Mutations in a nanobody against a bacterial helix-turn-helix transcriptional regulator

The surface that this nanobody covered on its target, a bacterial helix-turn-helix transcriptional regulator, was an acidic stretch of helix together with the loops and strands beside it. All structures and outcomes described here were computed predictions, and none was measured in an experiment.

Target sequence: MIRDFFLGFVKIHILHHAAQEPIYVLAMIEELQRHGYELSPGTLYPILHGLEKSGYLNREDRVVNGKVRKYYEITDDGRDALMEARGKMAELAGEVLEGSGPASLPEPSETAQPDEDDFRNHG

Starting nanobody: EVQLLESGGGLVQPGGSLRLSCAASGRTSSIYRMGWFRQAPGKGREFVATISRNTGTTYYGDSVKGRFTISRDNSKNTAYLQMNSLRAEDTAVYYCAAATKPGGYSYILSNYDYWGQGTQVTVSS

A model of the two together, with the target as the first chain:
């Protein structure tokens, strides 16, 4: 498995779920495992810390049942990064999955789709 | 270095409209986000609106949401603030600001590296 390749996907998954609601770290591990990512807390915490330091996540400590738990929520800049990543993923999927012709995937925009190059299809 | 030049301020009646412009010059390729803050007399700077250069994503302060619209023209390195349904409490010096990297939340003043000198908006009955 290409480790660095899939760690990029993990970051996008983290931003996606944090955008829906603040996420407790153990719930994030369980969600990533559901998608086939076997990540330890020792691997996940540095990823979360890096996203926080870069300004994409905000950490909030909460006391739950007398214990401190770390929750992560997406920031404004994290939502921007997620939107940019979604656009690049759509472009990549078109190239990699449909590269030989229209019979590979549904025809999403070959008919009357107005040209909305990069700004309206982003979010 | 980035320089920001605001224009379009002035005197307007309550309920009226005004459009501000902020032209960026210098190393404009480093700009990540442009926005507007305002400062009424005796007050600190209040977040008004911000727009991402790459995605066009916008965020607004609660006091202006639904009345003000921020937009941009990346080919001119210019951000615009359309202000509708103006009220006396909108009277302030409006500052353009630019951020060169992600910093988290748009309303945090310290995330903005460059500032214009400001343009006065006065809403007078």
């Amino acid at each position: 498995m290409i480790r660095d390749f899939f760690l990029g996907f993990v970051k996008i998954h983290i931003l996606h779920h944090a955008a829906q609601e603040p996420i407790y770290v153990l719930a994030m591990i369980e969600e990533l495992q559901r998608h086939g990512y076997e990540l330890s807390p020792g691997t996940l915490y540095p990823i979360l810390h890096g996203l926080e330091k870069s300004g994409y996540l905000n950490r909030e400590d909460r006391v739950v049942n007398g214990k401190v738990r770390k929750y992560y929520e997406i920031t404004d800049d994290g939502r921007d990064a997620l939107m940019e990543a979604r656009g690049k993923m759509a472009e990549l999927a078109g190239e990699v999955l449909e590269g030989s012709g229209p019979a590979s995937l549904p025809e999403p925009s070959e008919t009357a789709q107005p040209d909305e190059d990069d700004f309206r299809n982003h979010g | 270095e980035v320089q920001l030049l605001e224009s379009g301020g002035g005197l307007v009646q309550p309920g009226g409209s005004l459009r501000l412009s902020c032209a960026a010059s210098g190393r404009t390729s480093s700009i990540y986000r442009m926005g507007w803050f305002r400062q009424a007399p005796g007050k600190g700077r209040e977040f008004v609106a911000t727009i991402s250069r790459n995605t066009g994503t916008t965020y607004y302060g609660d006091s202006v949401k639904g009345r003000f619209t921020i937009s941009r023209d990346n080919s001119k390195n210019t951000a615009y603030l359309q202000m509708n349904s103006l009220r006396a409490e909108d009277t302030a010096v409006y500052y353009c600001a630019a951020a060169t990297k992600p910093g988290g939340y748009s309303y945090i003043l310290s995330n903005y590296d460059y500032w214009g000198q400001g343009t006065q908006v006065t809403v007078s009955s």

On the target, the helix presented D76, D77, R79, D80, M83 and E84, bordered by E73 to T75 and by S54, G55, Y56 and N58. In the starting design, the binder's CDR1 met target D77 through Y32 and R33. In CDR2, S52, T55 and T57 hydrogen-bonded to target D80, while Y59 lay against target D76. CDR3 ran across the start of the helix and its border with residues P102 to S106. Each mutant was made from the best design so far, called the baseline, and compared with it.

T57->L in CDR2 ranked better than the starting design. The threonine's hydrogen bond to target D80 gave way to a leucine resting against target R79, D80 and M83, and binder S52 also lost its bond to D80. Covering the methionine and the aliphatic stem of the arginine was probably worth more than those polar contacts. L57 was carried forward.

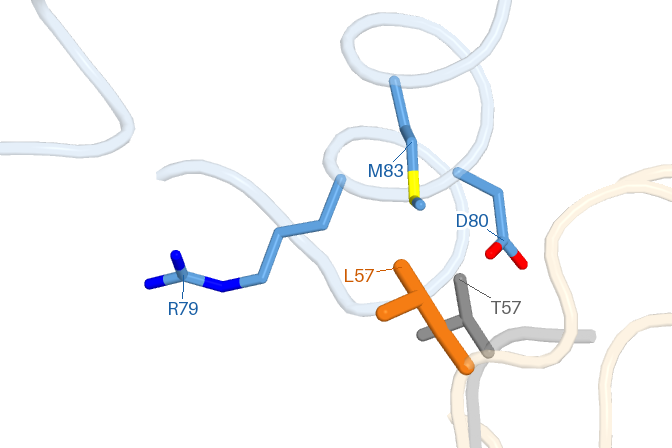
T57->L beside target R79, D80 and M83, with the old side chain in gray, the new one in orange and target residues in blue. Each close-up shows one of several predicted models, with close polar atoms joined by dashes; some don't hold up in repeat predictions, and the text doesn't count them.

R33->S/P102->F ranked far worse. In the baseline, binder R33 in CDR1 formed salt bridges with target D77 and D80, and P102 in CDR3 sat against target Y56 and D77. The mutant could not be placed reliably. Either the loss of a complementary charge or the exchange of a compact proline for a bulky ring could have been responsible.

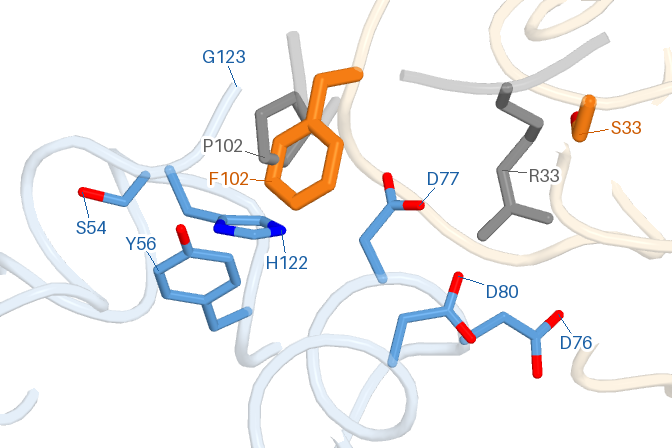
R33->S/P102->F with target residues including Y56, D77 and D80.

With S106->I in CDR3, the modelled interaction got far weaker. The serine had hydrogen-bonded to target D76 through both backbone and side chain, whereas the mutant had no dependable binding geometry. Isoleucine presumably left the carboxylate facing hydrocarbon where it had had a hydroxyl partner.

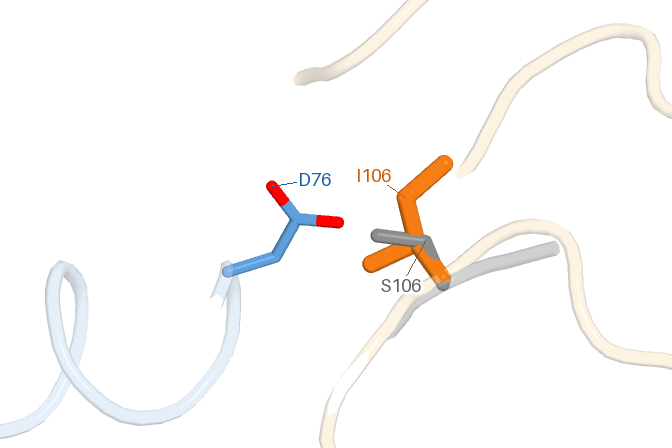
S106->I next to target D76.

The S52->Y mutant was expected to be a stronger binder. This CDR2 serine had only grazed target D80, but tyrosine lay along D76, D77 and D80 and hydrogen-bonded to the backbone of D76 and D77 and the side chain of D77. Nearby contacts rearranged: binder Y32 gained a bond to target D80 and G104 one to target T75, while R33 lost its salt bridge to D80 and G104 its backbone bond to D76. The longer side chain probably filled space that serine could not reach. Y52 joined L57 in the baseline.

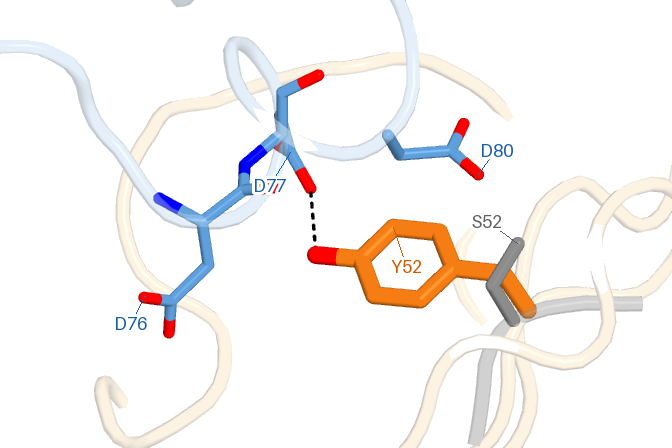
S52->Y among target D76, D77 and D80.

Y107->M in CDR3 ranked worse. Tyrosine and methionine alike made only glancing contact with target D76, so the contacts did not explain the decline.

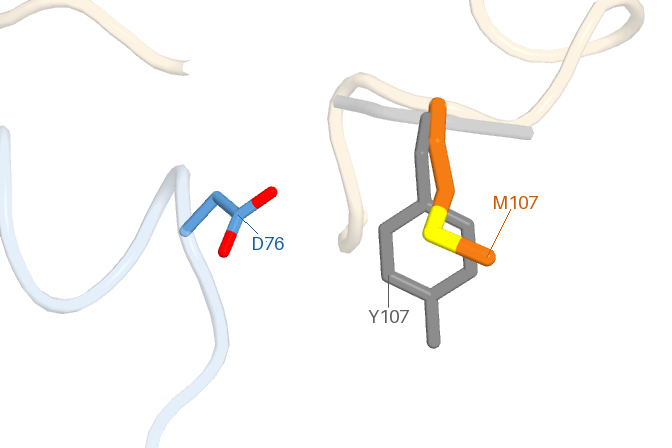
Y107->M near target D76.

R53->W/Y59->N, both in CDR2, made the modelled interaction much weaker. Binder R53 had had no lasting contact with the target, while Y59 had leaned on target D76, and the mutant found no trustworthy placement. Removing the ring from D76 may have mattered, as may removing a positive charge near an acidic surface, but the two mutations were not separated.

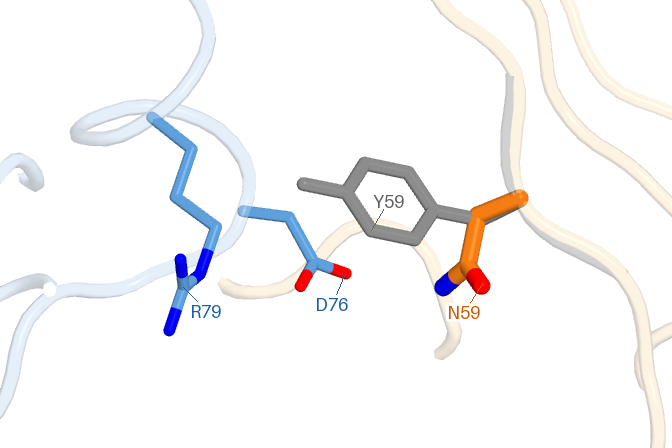
Y59->N with target D76 and R79, the mutant overlaid on the baseline pose.

The CDR3 pair G104->L/Y105->F ranked far worse. The backbone of binder G104 had hydrogen-bonded to target G55, T75 and D77, and Y105 had lain over target N58 and T75 while bonding to E73. No reliable complex emerged for the mutant. Leucine may have crowded a close backbone approach, and phenylalanine lacked the hydroxyl for E73, though neither could be blamed alone.

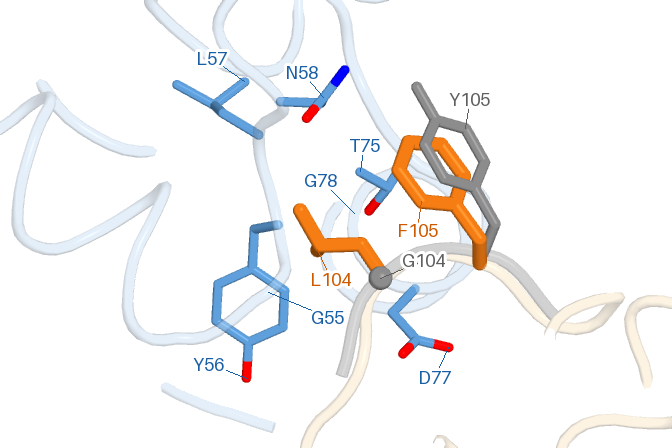
G104->L/Y105->F overlaid on the baseline pose, with target residues including G55, N58, T75 and D77.

R33->K/N54->Y was expected to give a weaker binder. Lysine kept the salt bridge to target D77, but the slight contact of binder N54 in CDR2 with target E84 disappeared with tyrosine, and binder Y32 lost a hydrogen bond to the D77 backbone. Preserving the charge was therefore not enough in this pair. The shift at Y32 may have contributed, and either mutation could have caused it.

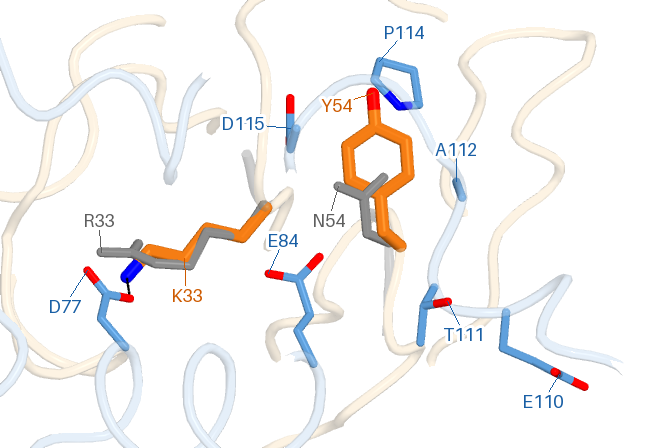
R33->K/N54->Y with target residues including D77 and E84, the baseline binder overlaid on the mutant pose.

After G103->Q in CDR3, the modelled interaction was far weaker. The backbone hydrogen bond from this position to target D77 survived, but the binder moved on the surface. Its Y32 came away from target D80, and its G104 lost the backbone bond to target G55. The cost seemed to lie in how the whole binder was reseated around glutamine.

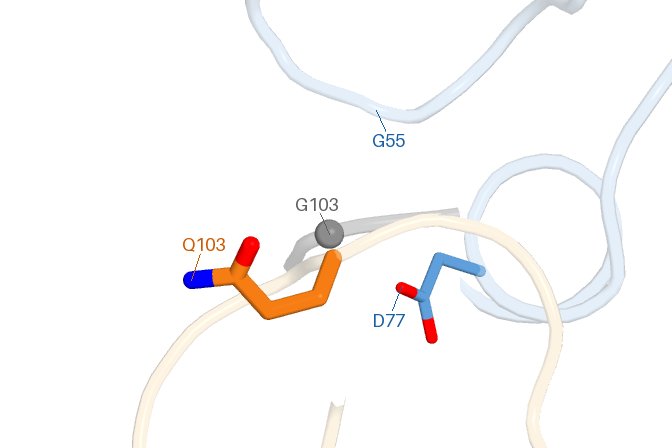
G103->Q beside target G55 and D77.

Y107->D/I108->A in CDR3 ranked far worse. Binder Y107 had merely brushed target D76 and I108 had made no consistent contact, yet the mutant could not be positioned with confidence. An aspartate near D76 could have been repelled, or losing two large side chains could have deprived the loop of support. The direct contacts did not settle the matter.

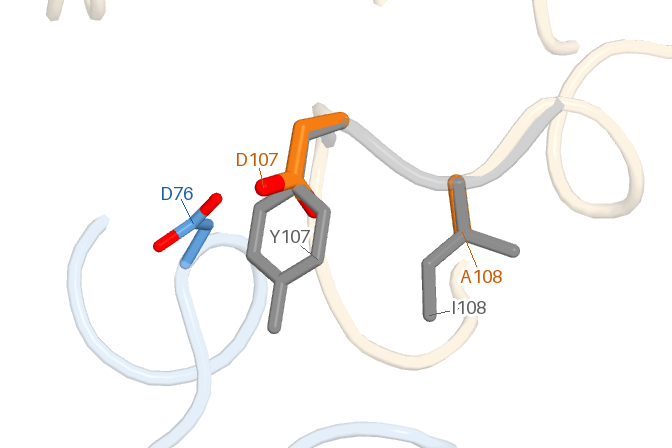
Y107->D/I108->A near target D76, the mutant overlaid on the baseline pose.

With N54->S/T100->L, the modelled interaction got stronger. In CDR2, the new serine skimmed target E84 as the asparagine had, and in CDR3 neither threonine nor leucine at position 100 held a steady contact. The contacts offered no explanation, and the gain could not be assigned to either mutation. Both entered the baseline alongside Y52 and L57.

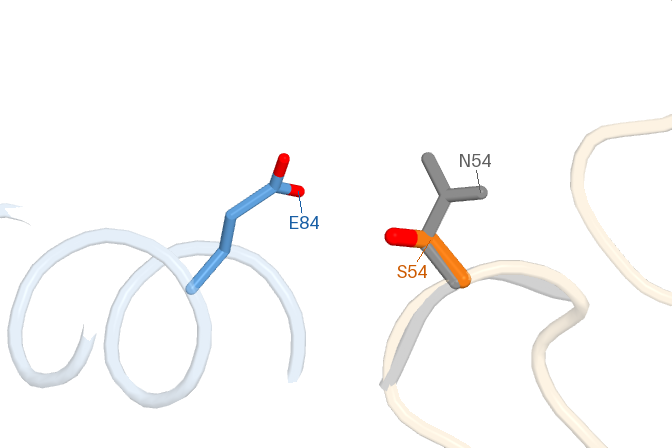
The binder's N54->S beside target E84.

The Y52->R mutant was expected to be a far weaker binder. Tyrosine had fitted against target D76, D77 and D80, and with arginine no convincing complex was predicted. Although a positive charge might seem suited to these aspartates, the site apparently depended more on the shape of the ring and the placement of its hydroxyl.

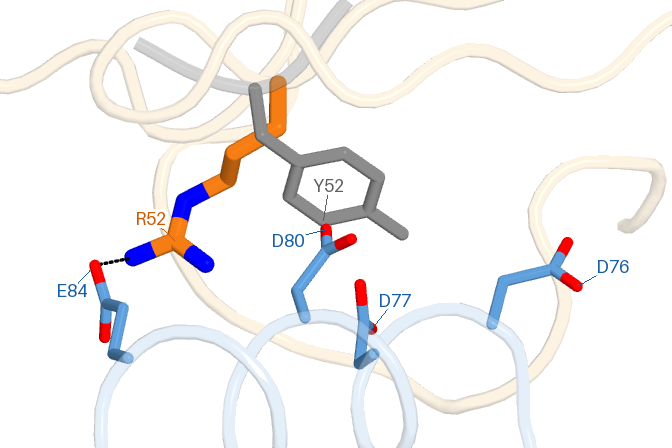
Y52->R among target D76, D77, D80 and E84.

Y52->W/Y105->N ranked far worse. Tryptophan kept contact with target D76 but none of the hydrogen bonds of binder Y52. Asparagine at binder position 105 gave up target N58, E73 and T75 and touched E60 instead. The binder shifted, and its Y32 and G104 also lost hydrogen bonds. Both tyrosines had combined ring contact with polar bonding, so either replacement could have unseated it.

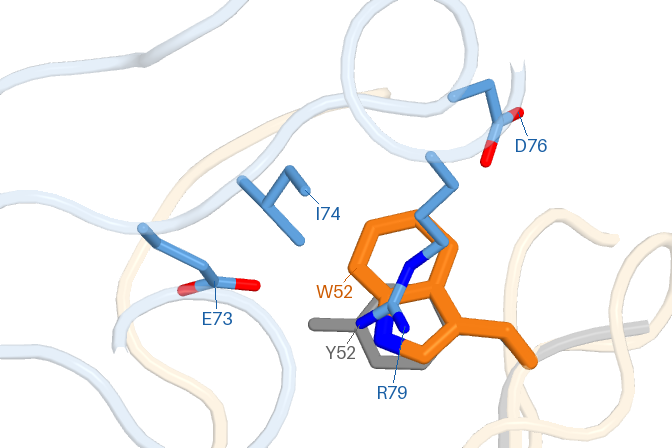
Y52->W with target E73, I74, D76 and R79, the baseline binder overlaid on the mutant pose.

G103->H left the ranking about unchanged, and glycine stayed in the baseline. Histidine kept the backbone bond to target D77, although binder G104 lost its bonds to target G55 and T75. Position 103 could thus accept a sizeable side chain, and the lost G55 bond alone was unlikely to explain the glutamine result.

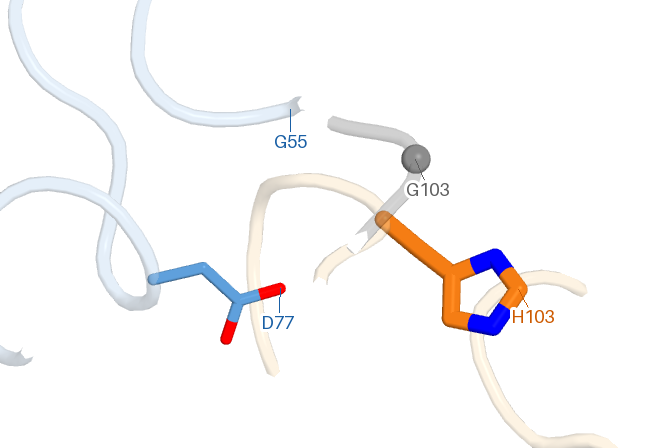
G103->H beside target G55 and D77.

S106->D made the modelled interaction much weaker. The serine's hydrogen bonds to target D76 gave way to a complex with no dependable pose. Aspartate probably set one negative charge against another and, like isoleucine, offered no hydroxyl to donate a hydrogen bond.

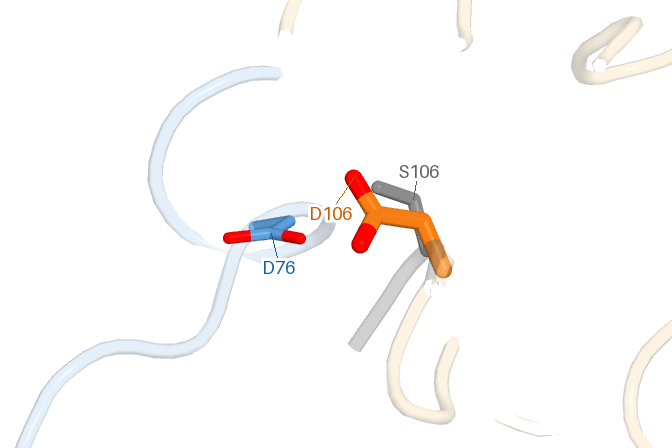
S106->D next to target D76, the mutant overlaid on the baseline pose.

For P102->L, the expectation was a far weaker binder. Leucine retained the contacts with target Y56 and D77 and added target S54, while binder G104 traded its backbone bond to target G55 for one to D76. These modest changes did not account for so large a drop. Proline may have served mainly to hold CDR3 in shape.

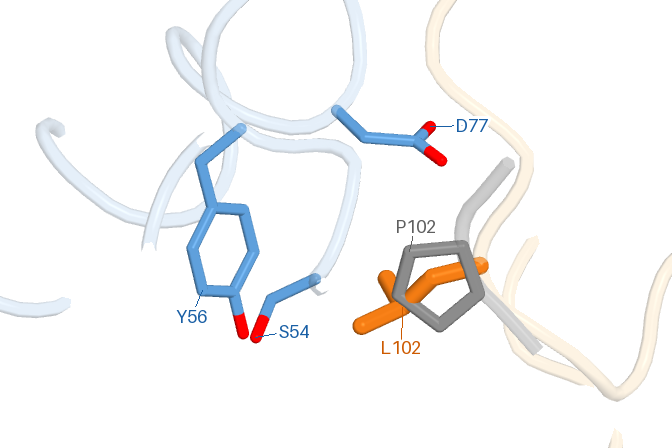
P102->L with target S54, Y56 and D77.

S106->T ranked about level with the baseline and was not kept. Threonine reproduced the serine's backbone and side-chain hydrogen bonds to target D76. Binder G104 gained a backbone bond to that residue, while Y52 no longer rested on it. Set beside isoleucine and aspartate, this pointed to the hydroxyl as the important feature.

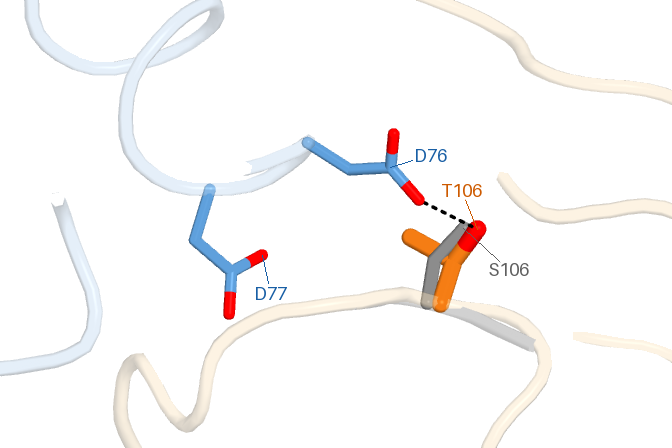
S106->T next to target D76.

With G103->P, the modelled interaction became far weaker. Proline made only faint contact with target G55 and D77, the backbone bond to D77 was gone, and binder G104 lost its bond to G55. Proline has no amide hydrogen to donate and restricts the backbone, which probably explained why it fared so differently from histidine.

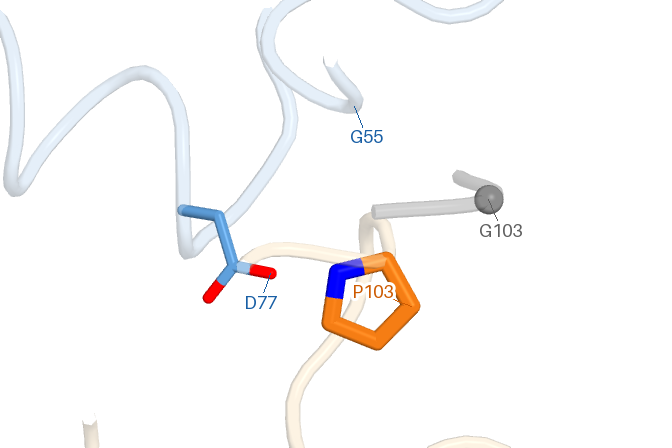
G103->P beside target G55 and D77.

The best design overall carried S52->Y/N54->S/T57->L/T100->L. It ranked far better than the starting nanobody, and its interface was predicted with confidence.

Final nanobody: EVQLLESGGGLVQPGGSLRLSCAASGRTSSIYRMGWFRQAPGKGREFVATIYRSTGLTYYGDSVKGRFTISRDNSKNTAYLQMNSLRAEDTAVYYCAAALKPGGYSYILSNYDYWGQGTQVTVSS

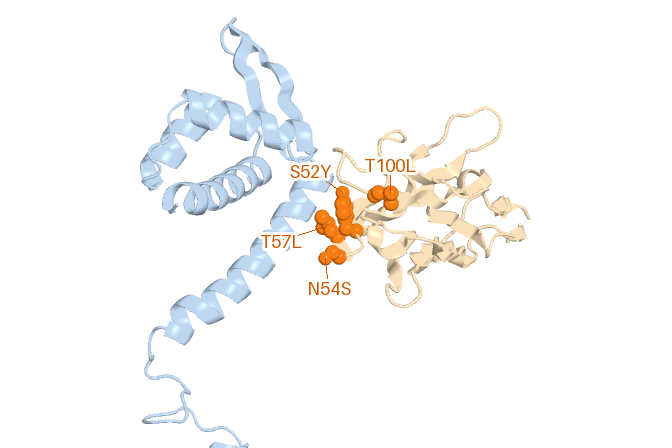
The whole final complex, with the target in pale blue, the binder in pale orange and the side chains that differ from the start as orange spheres.

The predictions favored a binder that met target D76, D77 and D80 with well-placed hydroxyls and backbone amides. The gains traceable to single mutations were both in CDR2: tyrosine at 52, reaching across those aspartates, and leucine at 57, covering target R79, D80 and M83. Around them, binder Y32 and T55 hydrogen-bonded to target D80, R33 paired with target D77, and Y59 rested on target D76, although none of these was tested alone. In CDR3, the predictions favored proline at 102, glycine or histidine at 103, and serine or threonine at 106. Binder G104 and Y105 held the neighbouring loops and strands and appeared worth keeping, on the evidence of paired mutations only. Binder S54 and L100 helped as a pair for no evident reason.

The predictions disfavored arginine at binder position 52, leucine at 102, glutamine or proline at 103, and any tested replacement at 106 that lacked a hydroxyl. They also argued for keeping Y107 despite its marginal contact. On this acidic surface, shape and hydrogen-bond geometry appeared to count for more than added positive charge.